A phenylalanine in a greasy loop, flanked by a leucine and a second phenylalanine, is the most distinctive residue of this site on C-type lectin lectoxin-Lio2-like isoform X1 from Characiphysae. The design is a 74-residue minibinder with four helices. All structures here are computed models, and every binding outcome is a prediction drawn from them, not a measurement.

Target (possibly one domain of the protein): MNGNGKWFSVPCENDALALCYHTSIYVSSGKMSWEEALDYCQEGNRSRILQVQSKTQQGDVEAELRRGRVSEPVWVGLRQSVLFGFWLWTDGATAFPYTNWYRGEQPEHQNSHHCGAIDPQKDFQWCDRDCDSKFRVLCRV

Starting binder: GLSKEELIRLGFRRIVENPPKTEEEQLEAFVNFKARLKGDNSPEARERYKKIFRERKKEAPDELPLFVSLARSR

The predicted pose of the binder on its target:
């Protein structure tokens, strides 16, 4: 349970006690556009659309998506500036130094795919997608 | 020199830390960013970058202020 616990960053190394916690990740049940996903994650008991800024965070996402048997792309808080071509997390942080782009490079600015999703079919790598596409979303809680 | 990723990151930081307010300022910021990223600040290259900016500005006229606002409101 991730209520008021202080164990968010401690990995569970054994099964003797469930005293460690991970940052909670929630996968929506419904599909929505990327803009709707921003609003969805800020509602209820969720805090914001998920950011993945480390290999550890990427691993937590992969585990959650595998546990939920999610096979389609899911939205994360990545957006490309149409004007400048930057890929950014929604809090303004750059998508560096940790990245997990499909094919190893951030997508170029040359199509209408300006929002970022994690694709379980592409080894959970990040892919650019049309922001109007309807996908489930990852939220931090 | 800096890597392509580092140049992109620095270009973004400059914009967020001192957001260009007018379209003229945005154009100049974009042209300077592209010149640094491509390693070509010739007058001919700068005109190509201006053309790209104008096309993208038509497509997303209010995008930059929205991103900067989101980044700062955290």

That phenylalanine is target F84, part of a hydrophobic stretch with V82, L83, F86 and L88. The starting binder covers it with I8, F12, I15, F30, F33, F53, L64 and F67. Binder R56 and E63 hydrogen-bond to the loop's backbone, while binder K4 and R74 form salt bridges with target E108 and D91. All edits are to the binder.

## Mutant 1: E5F and F33M

With E5F and F33M, predicted affinity falls below that of the starting design. Binder E5, in helix 1, packs against target F96, and F33, in helix 2, meets target F84 and F86. The mutant has no reliable pose, so its new contacts are unknown. Flexible methionine may fit between the target's rings less well than phenylalanine, though either edit could be responsible.

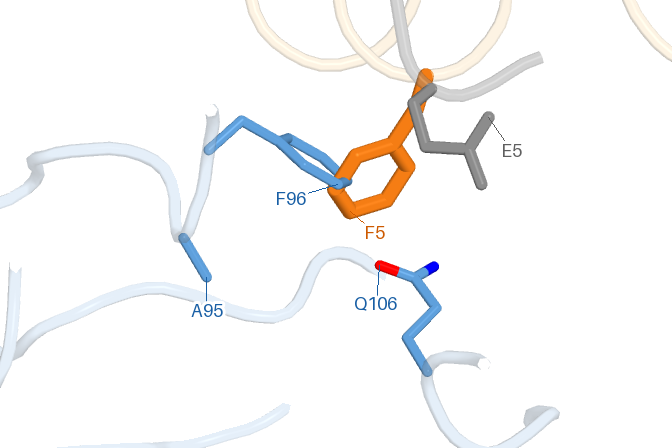
E5F, overlaid on the earlier pose near target F96 and Q106, with the old side chain gray, the new one orange and target residues blue. In every panel, a dashed line is a polar contact in that particular model; the text goes by what most predictions agree on, which may be fewer bonds.

## Mutant 2: F30L and R56L

F30L with R56L is predicted to diminish binding sharply. Binder F30, in helix 2, covers target L83 and F84. Binder R56, in helix 3, lies against target L83 and H109 and hydrogen-bonds to the L83 backbone. The model cannot place the mutant with confidence, but leucine offers less surface than phenylalanine and cannot make arginine's side-chain hydrogen bond.

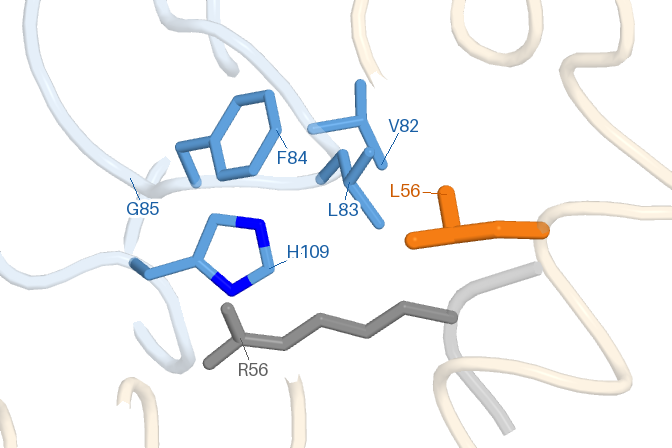
R56L beside target L83, F84 and H109.

## Mutant 3: F30L and F33M

The mutant carrying F30L and F33M is far less likely to bind, by the model. Both original rings touch target F84, and without them no dependable pose emerges. Since the replacements are also hydrophobic, the loop seems to need aromatic shape or bulk from helix 2.

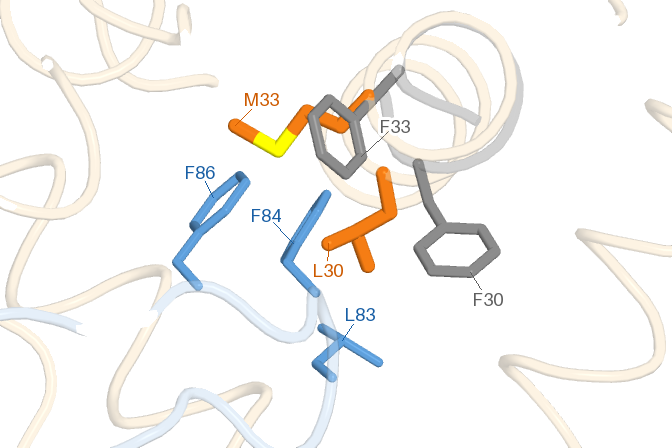
F30L and F33M, overlaid on the earlier pose, with target L83, F84 and F86.

## Mutant 4: F12T and R56W

Predicted affinity falls steeply with F12T and R56W. Binder F12, in helix 1, spans target F86, L88, G92 and T94, a surface that small, polar threonine is unlikely to cover. Tryptophan at 56 keeps bulk but gives up arginine's charge and flexible reach. The pose is uncertain, and the two effects cannot be separated.

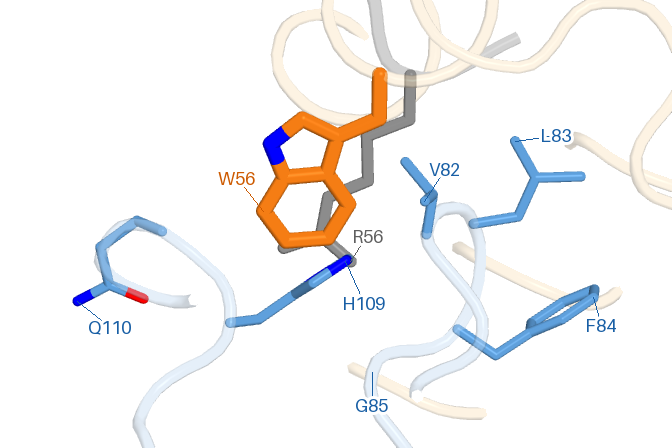
R56W near target L83, F84 and H109.

## Mutant 5: F67I and L70Y

F67I and L70Y leave predicted affinity about the same. In helix 4, binder F67 touches target R79, S81 and L88, whereas isoleucine keeps only L88. Binder L70 grazes target T90, and tyrosine extends that light contact to D91 and G92. A ring at 67 appears dispensable, but neither edit is kept.

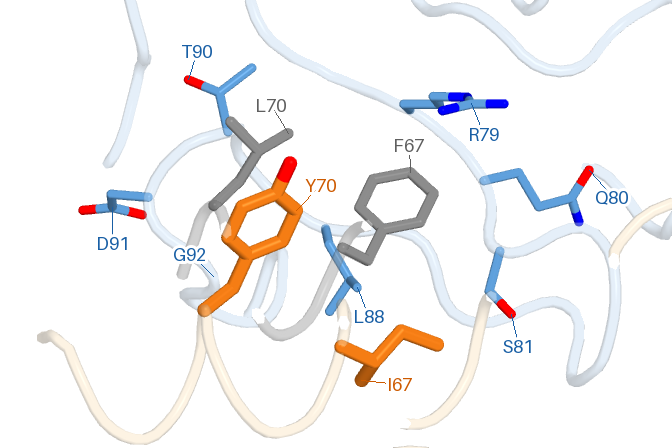
F67I and L70Y with target R79, S81, L88 and T90 to G92.

## Mutant 6: E5K and F33K

By the model, E5K and F33K make binding much less likely. The first reverses the binder's charge beside target F96, and the second puts a charge where a ring met target F84 and F86. No trustworthy pose results. Burying lysine among aromatic rings is a plausible cost, and would fit a preference for phenylalanine at 33.

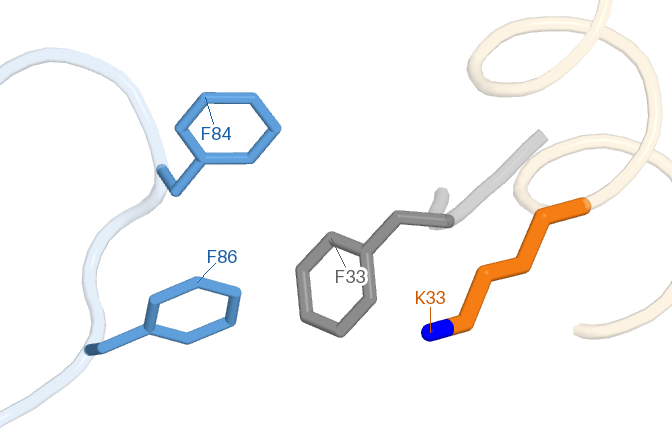
F33K, overlaid on the earlier pose, facing target F84 and F86.

## Mutant 7: E63T and A71Q

Predicted affinity falls with E63T and A71Q. Binder E63, in helix 4, hydrogen-bonds to target S81 and the backbone of V82 and L83, while binder A71 only brushes target T90 to G92. The mutant's placement is unresolved, but short, neutral threonine probably cannot reproduce glutamate's bonds.

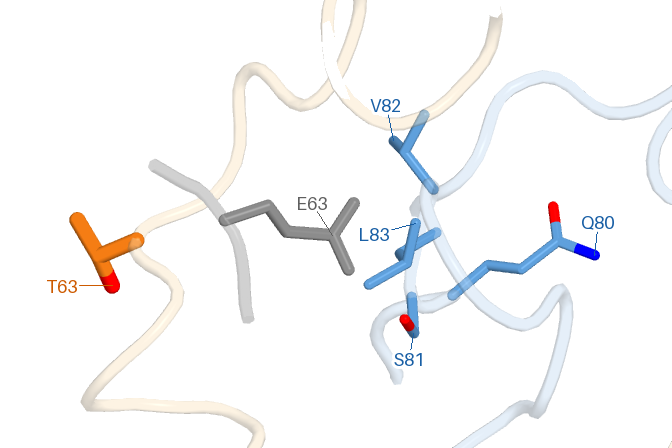
E63T next to target S81, V82 and L83.

## Mutant 8: R56I and L64M

Together, R56I and L64M are predicted to diminish binding greatly, and the model settles on no firm pose. Isoleucine cannot hydrogen-bond to the target L83 backbone as R56 does, a loss that may also underlie the leucine and tryptophan results. Methionine may additionally disturb the packing of binder L64, in helix 4, against target F84.

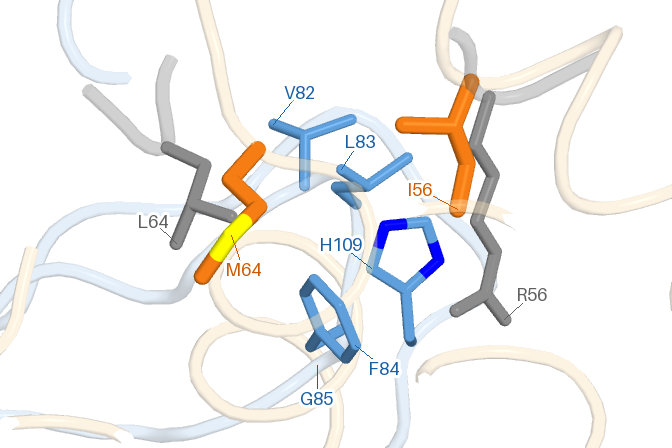
R56I and L64M, overlaid on the earlier pose, around target L83, F84 and H109.

## Mutant 9: R14Q and L64F

A binder with R14Q and L64F is less likely to bind, by the model. Its R14, in helix 1, has no lasting target contact to lose, so suspicion falls on the replacement of L64. A ring there might crowd target F84, although the pose is too uncertain to show this, and R14 could matter to the binder's fold.

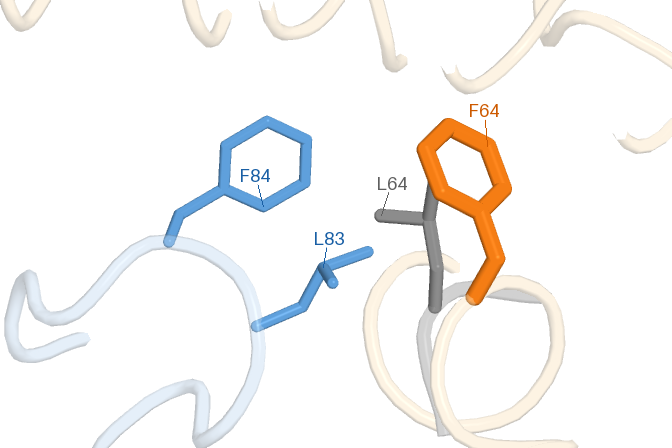
L64F beside target L83 and F84.

## Mutant 10: A29W and E63Q

A29W and E63Q bring a large fall in predicted affinity. Binder A29, in helix 2, only skims target F84, and tryptophan may not fit there. Glutamine matches E63 in length but lacks its charge, which could weaken the bonds to target S81 and the adjoining backbone. Without a credible pose, both explanations remain open.

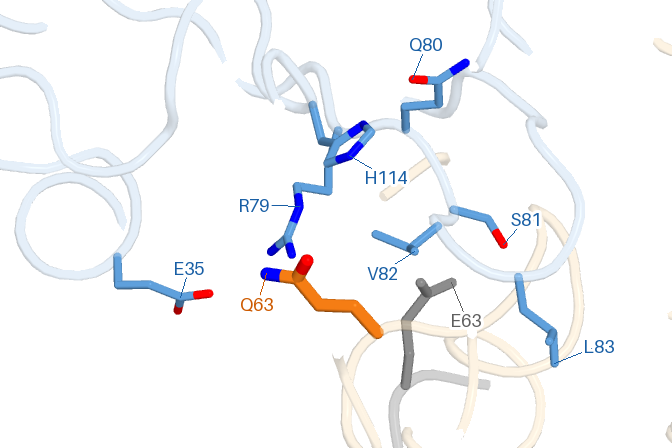
E63Q, overlaid on the earlier pose, near target S81, V82 and L83.

## Mutant 11: E63K and L70F

E63K paired with L70F is predicted to diminish binding. Binder L70 has only marginal contact with target T90, so the charge reversal seems the likelier cause. Lysine cannot accept hydrogen bonds from the target's backbone NH groups as glutamate can. The new contacts cannot be read reliably.

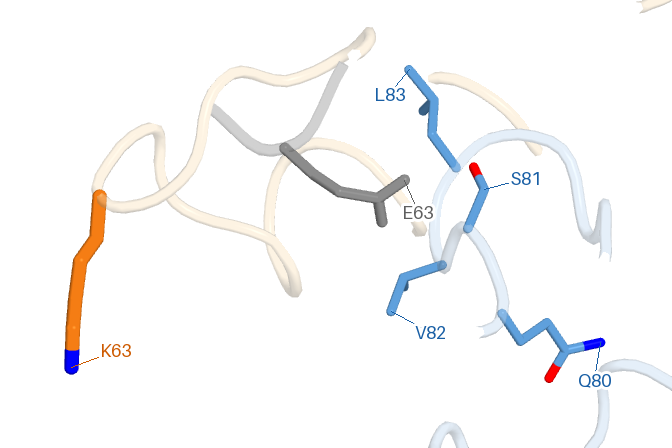
E63K facing target S81, V82 and L83.

## Mutant 12: E63A and R74K

With E63A and R74K, predicted affinity falls markedly and the pose is again doubtful. Alanine removes the group that bonds to target S81, V82 and L83. Lysine keeps the charge with which binder R74, at the chain's end, pairs with target D91, making it seem the milder edit.

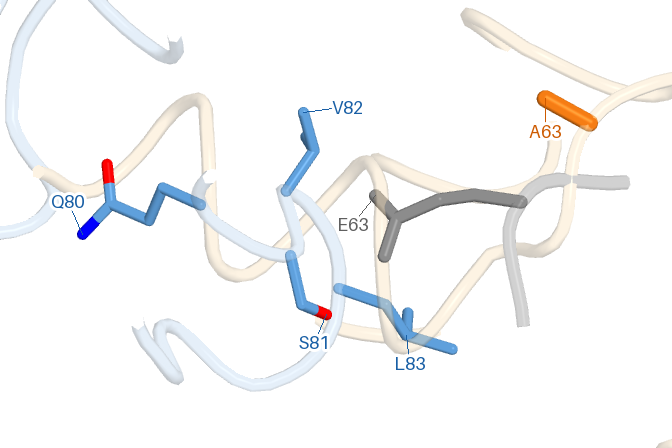
E63A alongside target S81, V82 and L83.

## Mutant 13: F12W and L66E

F12W and L66E are predicted to boost binding greatly. Binder W12 retains phenylalanine's packing on target F86, L88 and T94 and adds a hydrogen bond to the G92 backbone, presumably through its ring NH. Binder A71 also settles against target G92. Position 66, in helix 4, has no persistent target contact before or after, which points toward W12 without isolating it. Both edits carry forward in the best design so far.

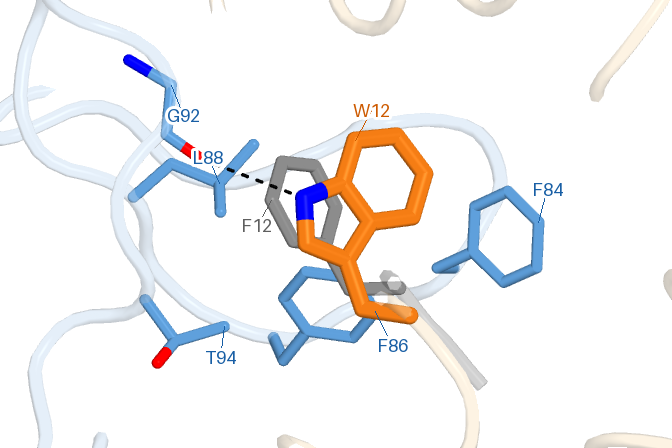
F12W among target F86, L88, G92 and T94.

## Mutant 14: K57W and L70Y

Adding K57W and L70Y scarcely changes predicted affinity relative to the best design so far. Tryptophan at 57, in helix 3, firms up a glancing contact with target L83, and tyrosine at 70 does likewise with target D91. Binder E59, however, loses its packing on target V82. The changes may offset one another, and both edits are dropped.

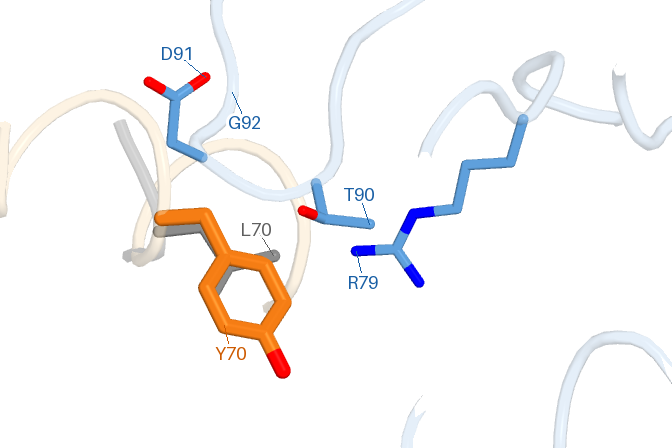
L70Y near target T90, D91 and G92.

## Mutant 15: F67L and R74Q

By the model, F67L and R74Q leave the binder about as likely to bind. Leucine, like isoleucine earlier, keeps target L88 but releases R79 and S81, and glutamine still packs on target D91. Elsewhere, binder R9 gains target F96, while binder L64 gains and E63 loses packing on target L83. The rearrangement appears roughly even, and the pair is not retained.

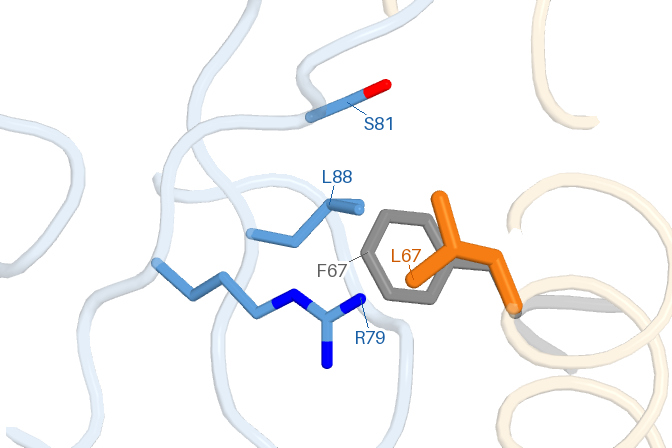
F67L with target R79, S81 and L88.

## Mutant 16: E59S and E63D

Predicted affinity falls far below the best design so far with E59S and E63D, and no convincing pose remains. Serine shortens the helix 3 side chain that rests on target V82. Aspartate preserves the charge of E63 but may not reach target S81 and the loop backbone. Taken with the other replacements at 63, this suggests that both length and charge matter.

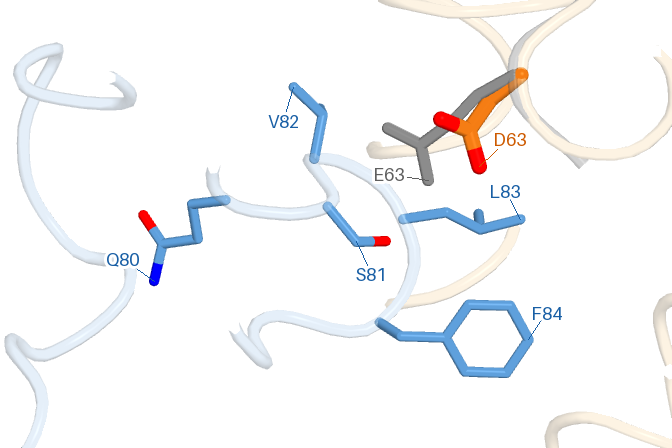
E63D, overlaid on the earlier pose, near target S81, V82 and L83.

## Mutant 17: Q26W and F67L

Predicted affinity rises with Q26W and F67L. Binder Q26, in helix 2, makes no stable target contact, whereas tryptophan packs on target F84. Binder L67 also meets F84, in place of target R79, S81 and L88. Binder K4 pairs with target E108, and R9 and I15 gain target F96 and F86. Binder I8, L64 and A71 lose target F96, F84 and G92, respectively.

Fuller enclosure of target F84 may explain the gain. F67L brought no benefit alongside R74Q, which hints at W26, but the two edits may cooperate. Both join the best design so far.

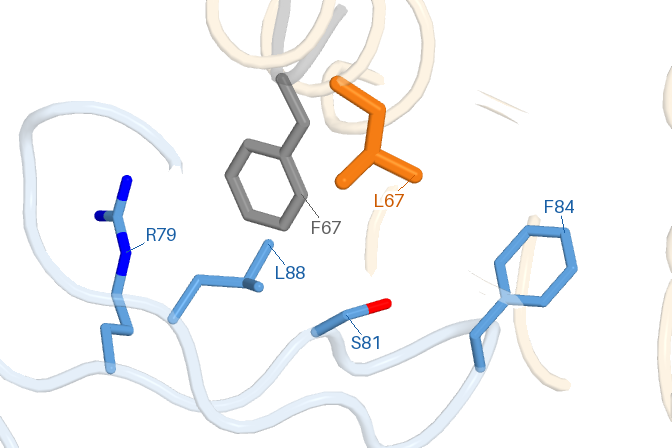
F67L shown with target R79, S81, F84 and L88.

## Mutant 18: W12F and R74Y

W12F with R74Y is predicted to diminish binding substantially against the best design so far. Phenylalanine still covers target F86, L88 and T94 but loses the bond to the G92 backbone. Tyrosine at 74 bonds to the backbone of target G92 and T94 yet gives up the salt bridge with D91, and binder S73 loses its bond to the D91 backbone. The lost polar contacts probably outweigh the new ones, though neither edit is isolated.

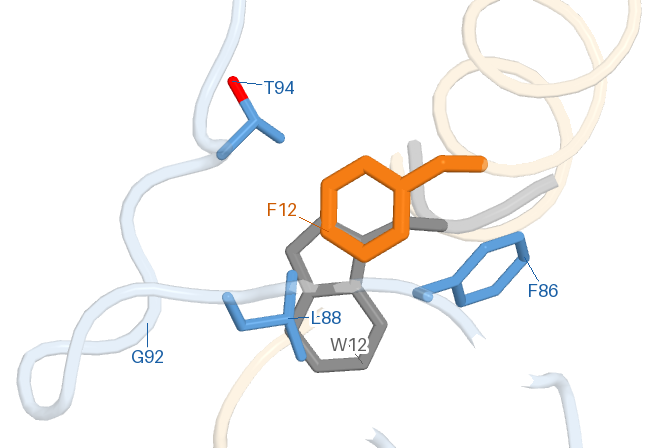
W12F against target F86, L88, G92 and T94.

## Mutant 19: W12I and F53I

The model finds binding far less likely with W12I and F53I. Isoleucine at 12 keeps only target F86, losing L88, T94 and the G92 hydrogen bond. At 53, in helix 3, isoleucine still touches target L83 as phenylalanine does. Binder L64 regains target F84, but binder F30 loses target L83, and the salt bridges from binder K4 and E66 to target E108 and R79 disappear. The smaller side chains seem to loosen the interface broadly.

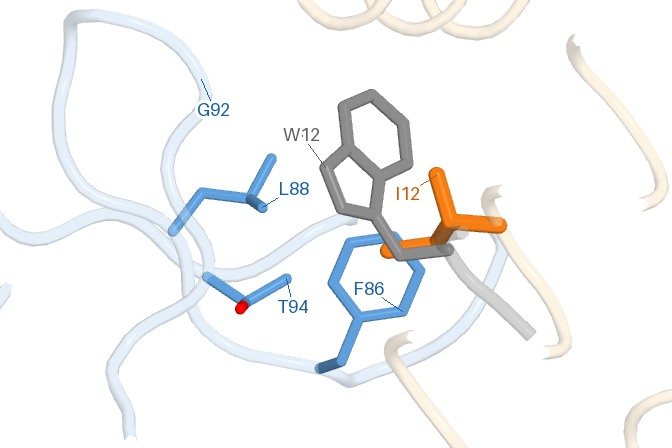
W12I with target F86, L88, G92 and T94.

## The final design

The best design overall is mutant 17, carrying F12W, Q26W, L66E and F67L. Its modeled interface is confident, and its predicted affinity is far above that of the start.

Final binder: GLSKEELIRLGWRRIVENPPKTEEEWLEAFVNFKARLKGDNSPEARERYKKIFRERKKEAPDELPELVSLARSR

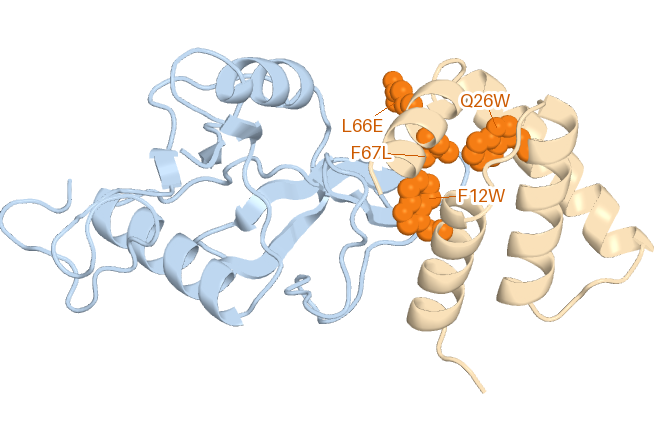
The final complex, with the target pale blue, the binder pale orange and side chains that differ from the start as orange spheres.

## What the predictions favor

Because edits came in pairs, preferences at single positions are inferences. The predictions favor an aromatic enclosure for target L83, F84 and F86, built from binder W26, F30, F33 and F53 and filled out by I8, I15, L64 and L67. Position 12 is best served by tryptophan, which covers target F86, L88 and T94 while bonding to the G92 backbone.

They also favor arginine at 56 and glutamate at 63 to hydrogen-bond to the target loop's backbone, as every mutant replacing either fares worse. At the rim, binder K4, E66 and R74 complement target E108, R79 and D91, although glutamine is tolerated at 74 in one pairing.

The changes to avoid, by the model, are shrinking the side chain at 12, removing the rings at 30 and 33, putting a charge against the target's phenylalanines and substituting R56 or E63, even conservatively. Leucine is preferred to methionine or phenylalanine at 64. Position 67 accepts smaller hydrophobic residues, and extra bulk at 57 or 70 brings no predicted gain.